Student: The target is a LUD domain-containing protein. Where does this 75-residue minibinder sit on it?

Target sequence: MSVEPIATFESSLEDVGVELVRTTADEFESSLAPLLDSPAVGAPLPFENLSLPDTVETEPSVADLEAASTGVTAAGYGIADYGSVVIQGGANGEEPVSLYVDEHVAVVAASDILPDMDATFDRLAEDIRGGTGQAIIATGPSATADMGGLVKGAHGPIDVTVVLLEDR

Starting binder: SIKDLFRDEIAFNLKEKLIFPMDTILRNQDELNIFAVKIIDYVDKDGILIIKLIIFYKNKKQESDIKTKEYKGIN

In silico complex, binder last:
């Protein structure tokens, strides 16, 4: 695992106003718990021996998405230079969970932090040719807390936290 | 302006695999009022990757869950 991409990623996340929580598989549950505000929705995580607590609804209805405070997804990878996470579209509802909620918690493996856009396009081209169709490059929060009068919907999160699995 | 640069970058990016122009977009996202870019389609033609994008703008409700500006590639 390269230390330089992780250090760059942390600095970039700070620049775009995203909190970084470093954890391990063993500590994941205790690290995640304080980040969850009810109602919480999520997409199942692809990491071996990790699961979301029962309090996180993983088959949300539209009403569940509109009511949710926290949404938890994995990110397929991060991009260190920008402080971005890349959420890959799938059958498990990753896109609406990441866009409808007030707070998005993105879980990503340290080994999946890419340094720059060149590395990102190499991964993206490989994934697209392998059948992973769509990707969202999300960089920082969408809105401020003082955005008044808007009807809640898919306006993007007002807070973003990245949970980095350092042992993965 | 950054908005003028963004328009030009999309028109040229697809010829050059979008590395430099996407780097410019992501580094200037606050000025462009963008929080996310969705890649929804691509054409890989003789080593030229042409990408269709949806842009998610900050502080806006997304129409039909996603409010979009679609940028088509140049072959």
């Amino acid at each position: 695992m390269s230390v330089e991409p992780i250090a760059t990623f942390e600095s970039s996340l700070e620049d775009v106003g995203v909190e970084l929580v470093r954890t391990t598989a063993d500590e994941f549950e205790s690290s995640l718990a304080p980040l969850l505000d009810s109602p919480a929705v999520g997409a199942p995580l692809p990491f071996e021996n990790l699961s979301l607590p029962d309090t996180v609804e993983t088959e949300p209805s539209v009403a569940d998405l509109e009511a949710a405070s926290t949404g938890v997804t994995a990110a397929g990878y991060g991009i260190a230079d920008y402080g971005s996470v890349v959420i890959q579209g799938g059958a498990n509802g990753e896109e609406p969970v990441s866009l409808y909620v007030d707070e998005h918690v993105a879980v990503v493996a340290a080994s999946d932090i890419l340094p720059d856009m060149d590395a990102t396009f190499d991964r993206l081209a490989e994934d697209i040719r392998g059948g992973t169709g769509q990707a969202i490059i999300a960089t920082g929060p969408s809105a401020t807390a003082d955005m008044g009068g808007l009807v809640k919907g898919a306006h993007g999160p007002i807070d973003v936290t990245v949970v980095l699995l350092e042992d993965r | 302006s950054i908005k003028d640069l963004f328009r030009d970058e999309i028109a040229f990016n697809l010829k050059e695999k979008l590395i430099f122009p996407m780097d410019t977009i992501l580094r200037n996202q606050d000025e462009l009022n963008i929080f996310a870019v969705k890649i929804i389609d691509y054409v890989d033609k003789d080593g030229i990757l042409i990408i269709k994008l949806i842009i998610f703008y900050k502080n806006k409700k997304q129409e039909s869950d996603i409010k979009t500006k679609e940028y088509k590639g140049i072959n």

Tutor: Along a strand and the neighboring helix. All structures and binding effects here are computed rather than measured. The binder's first strand pairs with the backbone of target A135, I137 and T139, while its helix covers target Y82, M117 and F121. Each design is compared with the best so far, the reference, beginning with this one.

Student: In the binder's helix, R27 forms a salt bridge with target D81 and rests against Y82. Tell me whether R27Y affects binding.

Tutor: It seems to: predicted binding weakens. No reliable pose emerges, so the new contacts are unknown, but tyrosine lacks the positive charge that suits D81.

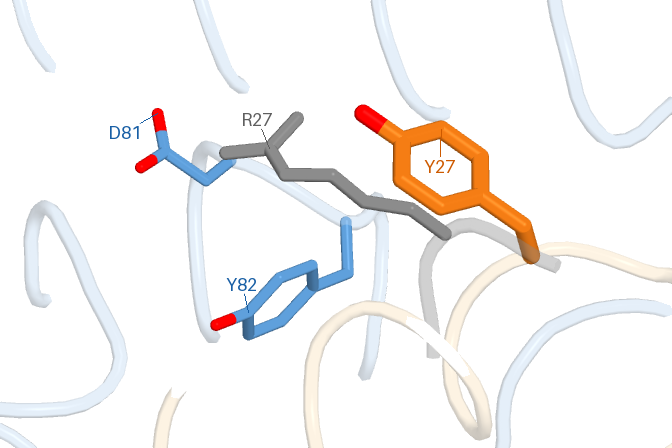
R27Y laid onto the reference pose, with the old side chain gray, the new one orange, and target D81 and Y82 blue. These views use one predicted model apiece and draw its polar contacts as dashes; the text counts only contacts that most of the models share.

Student: Binder I19, also in the helix, touches target M117, D118 and F121. Does I19Y make the binder stickier?

Tutor: No, it is predicted to be about equally sticky, so the reference stays. Tyrosine keeps M117 and F121, while the pose shifts and some contacts elsewhere disappear. This hydrophobic patch apparently accepts a ring without rewarding it.

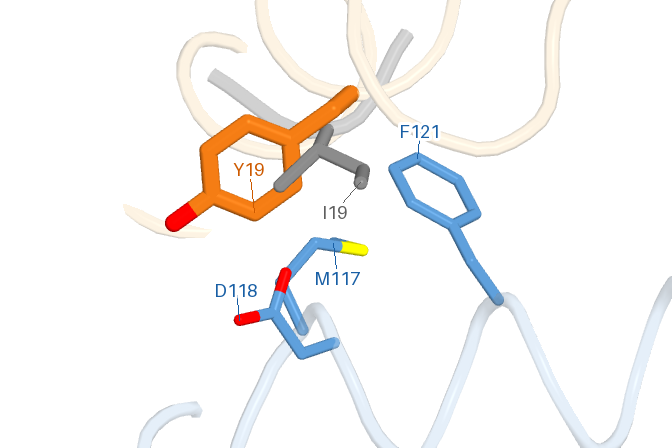
I19Y beside target M117, D118 and F121.

Student: Binder F6 lies in a loop, with no lasting target contact. F6T: good idea or bad idea?

Tutor: Good idea; predicted affinity rises, and this becomes the reference. Threonine makes no lasting contact either, although binder K15 now meets target F121. Any benefit is probably indirect, since local contacts don't explain it.

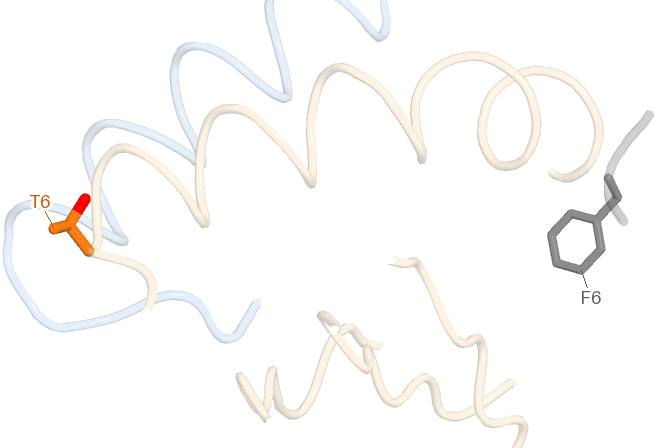
F6T, with the old binder laid onto the new pose and no target residue near enough to draw.

Student: Q62, in the binder's third strand, shares a backbone hydrogen bond with target A154 and touches both it and H155. What would you expect from Q62I?

Tutor: Expect weaker binding, likely. Isoleucine has no stable contact, the pose shifts, and binder R27 and Q29 lose their links to target D81 and T139, respectively. A branched hydrophobic side chain may fit poorly beside this target loop.

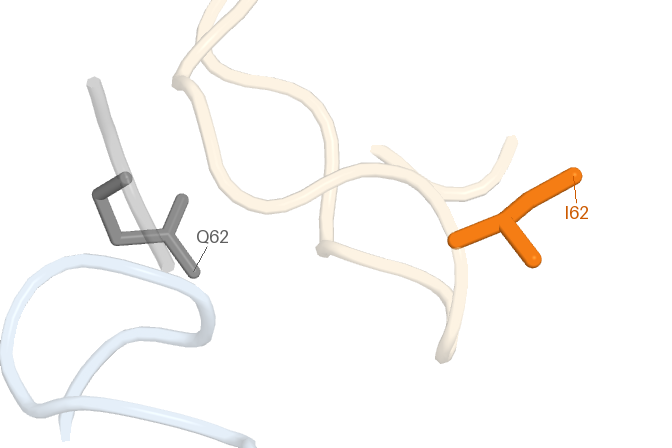
Q62I, with the old binder laid onto the new pose and no target residue close enough to show.

Student: N59, in the binder's second strand, hydrogen-bonds through its backbone to target S142 and touches A143 and M147. Is binding enhanced by N59D?

Tutor: No, it is essentially unaltered in the prediction. The pose moves and aspartate loses those contacts. Binder K15 loses its salt bridges too, but binder D23 and Y42 gain contacts with target M117 and I128, respectively, which may compensate.

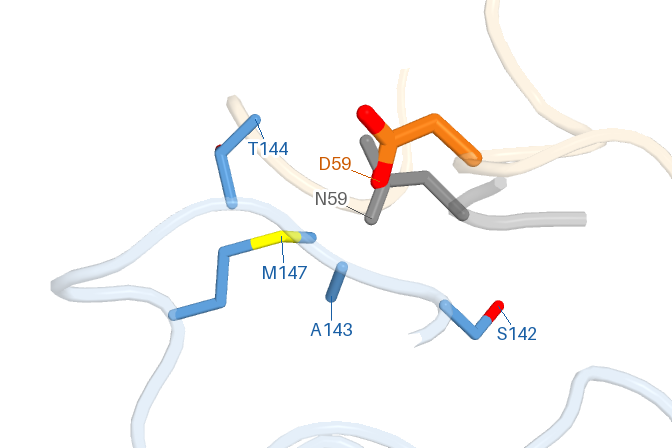
N59D near target S142, A143, T144 and M147.

Student: The reference keeps N59 against that loop, then. Is the N59L version a better binder?

Tutor: No, it is predicted to be far poorer, with no trustworthy pose to inspect. Since aspartate is tolerated, losing asparagine's contacts seems an insufficient explanation. The position may need a small polar side chain, perhaps to support the local backbone shape.

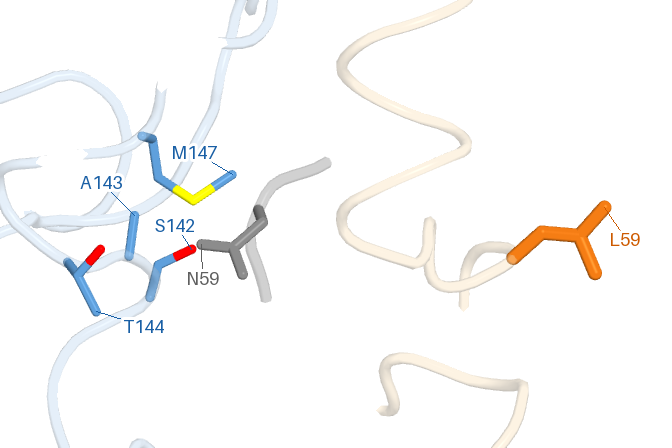
N59L laid onto the reference pose near target S142, A143, T144 and M147.

Student: Back to binder R27, which meets target D81 and Y82. Tell me whether R27K affects binding.

Tutor: It seems to: modelled binding weakens, and the pose is uncertain. Lysine keeps the charge and tyrosine offers a flat face, yet both fall short. Arginine may suit this spot because it supplies both.

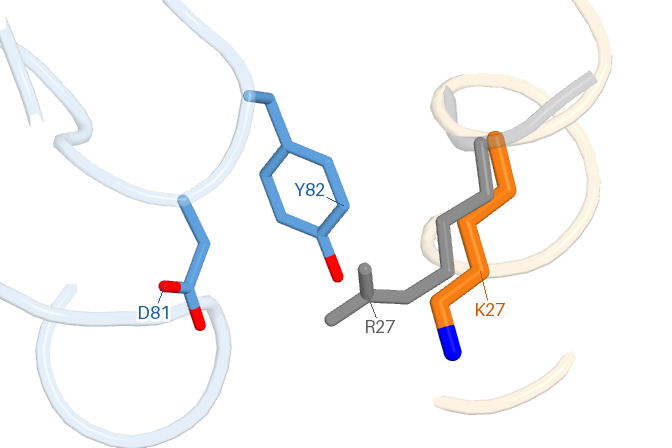
R27K beside target D81 and Y82.

Student: Binder Q62 still lies against target A154 and H155. Does Q62G make the binder stickier?

Tutor: Yes, far stickier by prediction, and the edit joins F6T in the reference. The pose shifts, and glycine makes a backbone hydrogen bond with target M147. Binder I2, L5 and R7 now reach target I128, R129 and A125, respectively, though binder M22 and L26 lose some packing. Glycine's small size and flexibility may allow a fit that glutamine and isoleucine hinder.

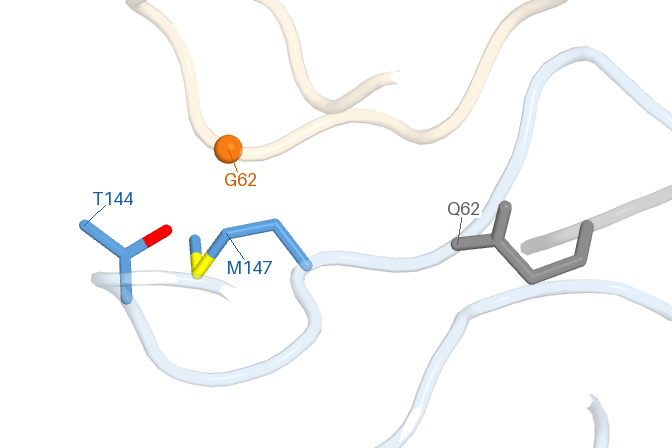
Q62G near target T144 and M147, with the old binder laid onto the new pose.

Student: Binder D30, in the helix, has no persistent contact, while D41, in the first strand, touches target I128. D30K with D41T: good idea or bad idea?

Tutor: Good idea; computed affinity rises, and both enter the reference. K30 hydrogen-bonds to the backbone of target D15 and leans on V16. T41 keeps target I128 and adds hydrogen bonds to G133, apparently extending the strand pairing. Removing two negative charges might also help near an acidic target, but neither edit can be credited alone.

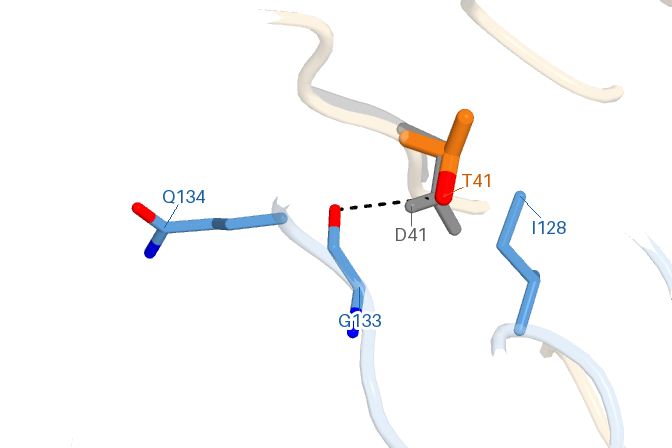
D41T beside target I128, G133 and Q134.

Student: R7, in the binder's helix, touches target A125, E126 and R129, forming a salt bridge with E126. What would you expect from R7T?

Tutor: Expect roughly unchanged binding. Threonine still touches A125 and E126, which suggests that the salt bridge and the R129 contact are dispensable.

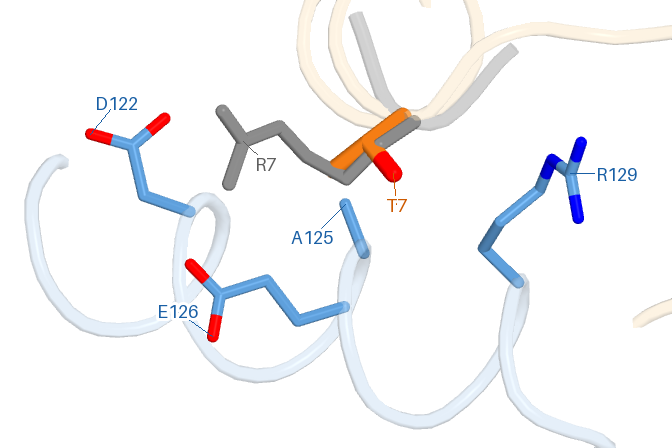
R7T near target D122, A125, E126 and R129.

Student: K38, in the binder's first strand, has a salt bridge to target E95, a hydrogen bond to Q134 and contact with I136. Is binding enhanced by K38F?

Tutor: No, predicted binding is diminished. Phenylalanine lies against target L99, I136, A138 and S142 but gives up both polar links, and binder M22 and K30 lose contacts too. The new packing probably cannot replace lysine's polar interactions.

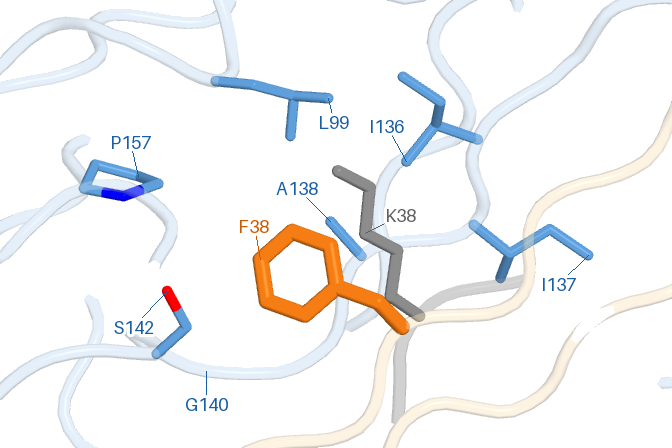
K38F near target L99, I136, A138 and S142, with the old binder laid onto the new pose.

Student: Q29, in the binder's helix, rests on target T139. Is the Q29R version a better binder than the reference?

Tutor: No, they are predicted to be on par. Arginine hydrogen-bonds to the backbone of target T139, G140 and P141, while binder K30 loses target V16. The new bonds may only repay the cost of shedding water and immobilizing a long side chain.

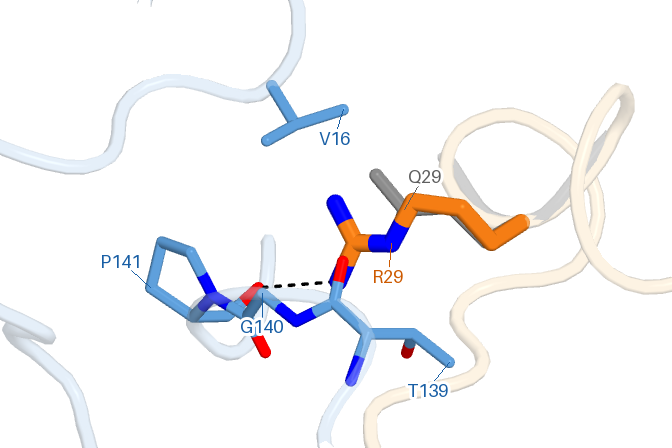
Q29R beside target V16, T139, G140 and P141.

Student: Binder R7 still bridges to target E126 and touches A125 and R129. Does R7K make the binder stickier?

Tutor: No, about equally sticky in the prediction. Lysine touches A125 and E126 without forming the salt bridge, again suggesting that the bridge contributes little.

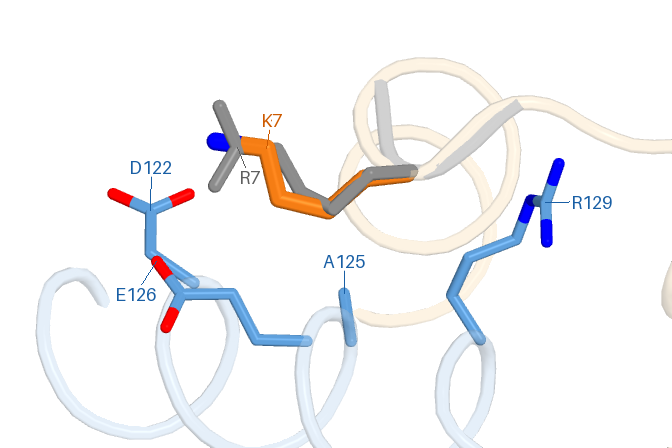
R7K near target D122, A125, E126 and R129.

Student: Take that same R7 and binder S64, which only grazes target V151, A154 and H155 from the third strand. R7E with S64V: good idea or bad idea?

Tutor: Neither, really. Predicted binding holds steady. E7 touches target E126 and R129, bringing two negative charges together at E126. V64 settles against V151, A154 and H155 and makes a backbone hydrogen bond with target L150. A penalty and a gain may cancel, or both edits may matter little.

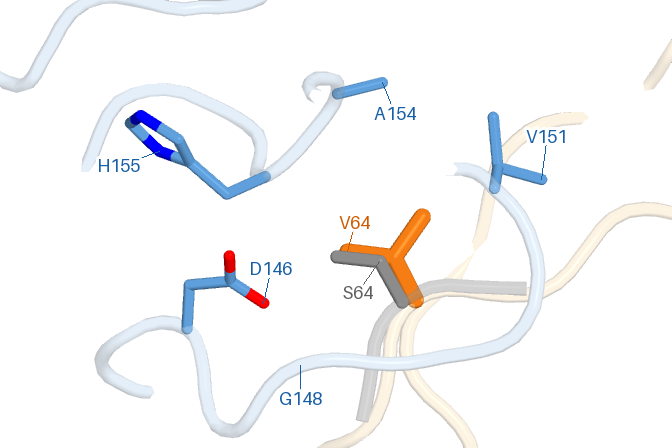
S64V near target V151, A154 and H155.

Student: Binder Q29 remains against target T139. Tell me whether Q29F affects binding.

Tutor: It doesn't appear to in the prediction. The ring contacts target V16, T139 and G140. Binder K30 moves its hydrogen bond from target D15 to V16, and binder T41 loses one to target G133. With glutamine, arginine and phenylalanine comparable, this position seems permissive.

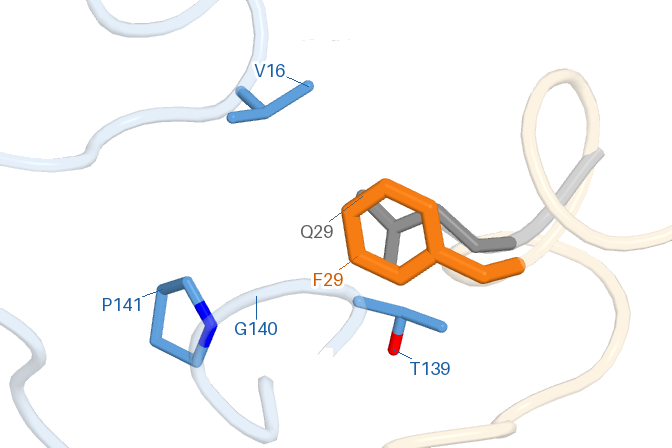
Q29F beside target V16, T139, G140 and P141.

Student: Which design is best overall?

Tutor: The one carrying F6T, D30K, D41T and Q62G, predicted to bind far better than the start.

Its sequence: SIKDLTRDEIAFNLKEKLIFPMDTILRNQKELNIFAVKIITYVDKDGILIIKLIIFYKNKKGESDIKTKEYKGIN

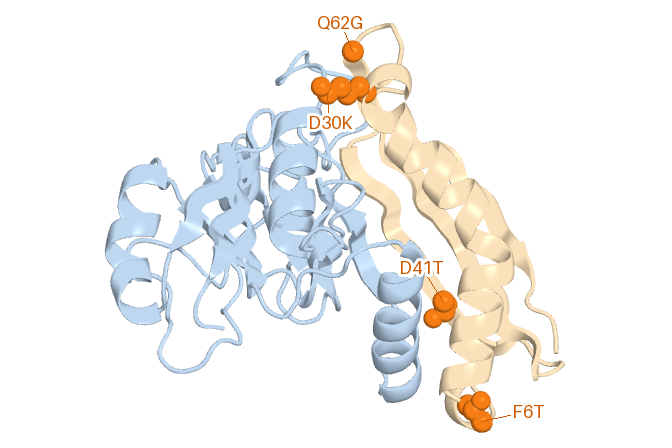
The final complex, with the target pale blue, the binder pale orange and side chains that differ from the start as orange spheres.

Student: What does this target want from a binder?

Tutor: The predictions favor a paired strand beside a helix with a hydrophobic face. Binder F35, V37, I39 and T41 make backbone hydrogen bonds with target T139, I137, A135 and G133, respectively. Binder I10, L14, L18, I19 and M22 cover the target helix around M117, F121 and I128, while binder K15 pairs with target D118 and D122.

On the binder, they favor arginine at 27 against target Y82, although its D81 salt bridge is absent from the final pose, and lysine at 38 facing target E95. They also favor glycine at 62, threonine at 6, a small polar residue at 59, and K30 together with T41. Positions 7, 19 and 29 tolerate the replacements tried without predicted gain. The predictions argue against tyrosine or lysine at 27, and against trading the polar residues at 38, 59 and 62 for bulky hydrophobic ones.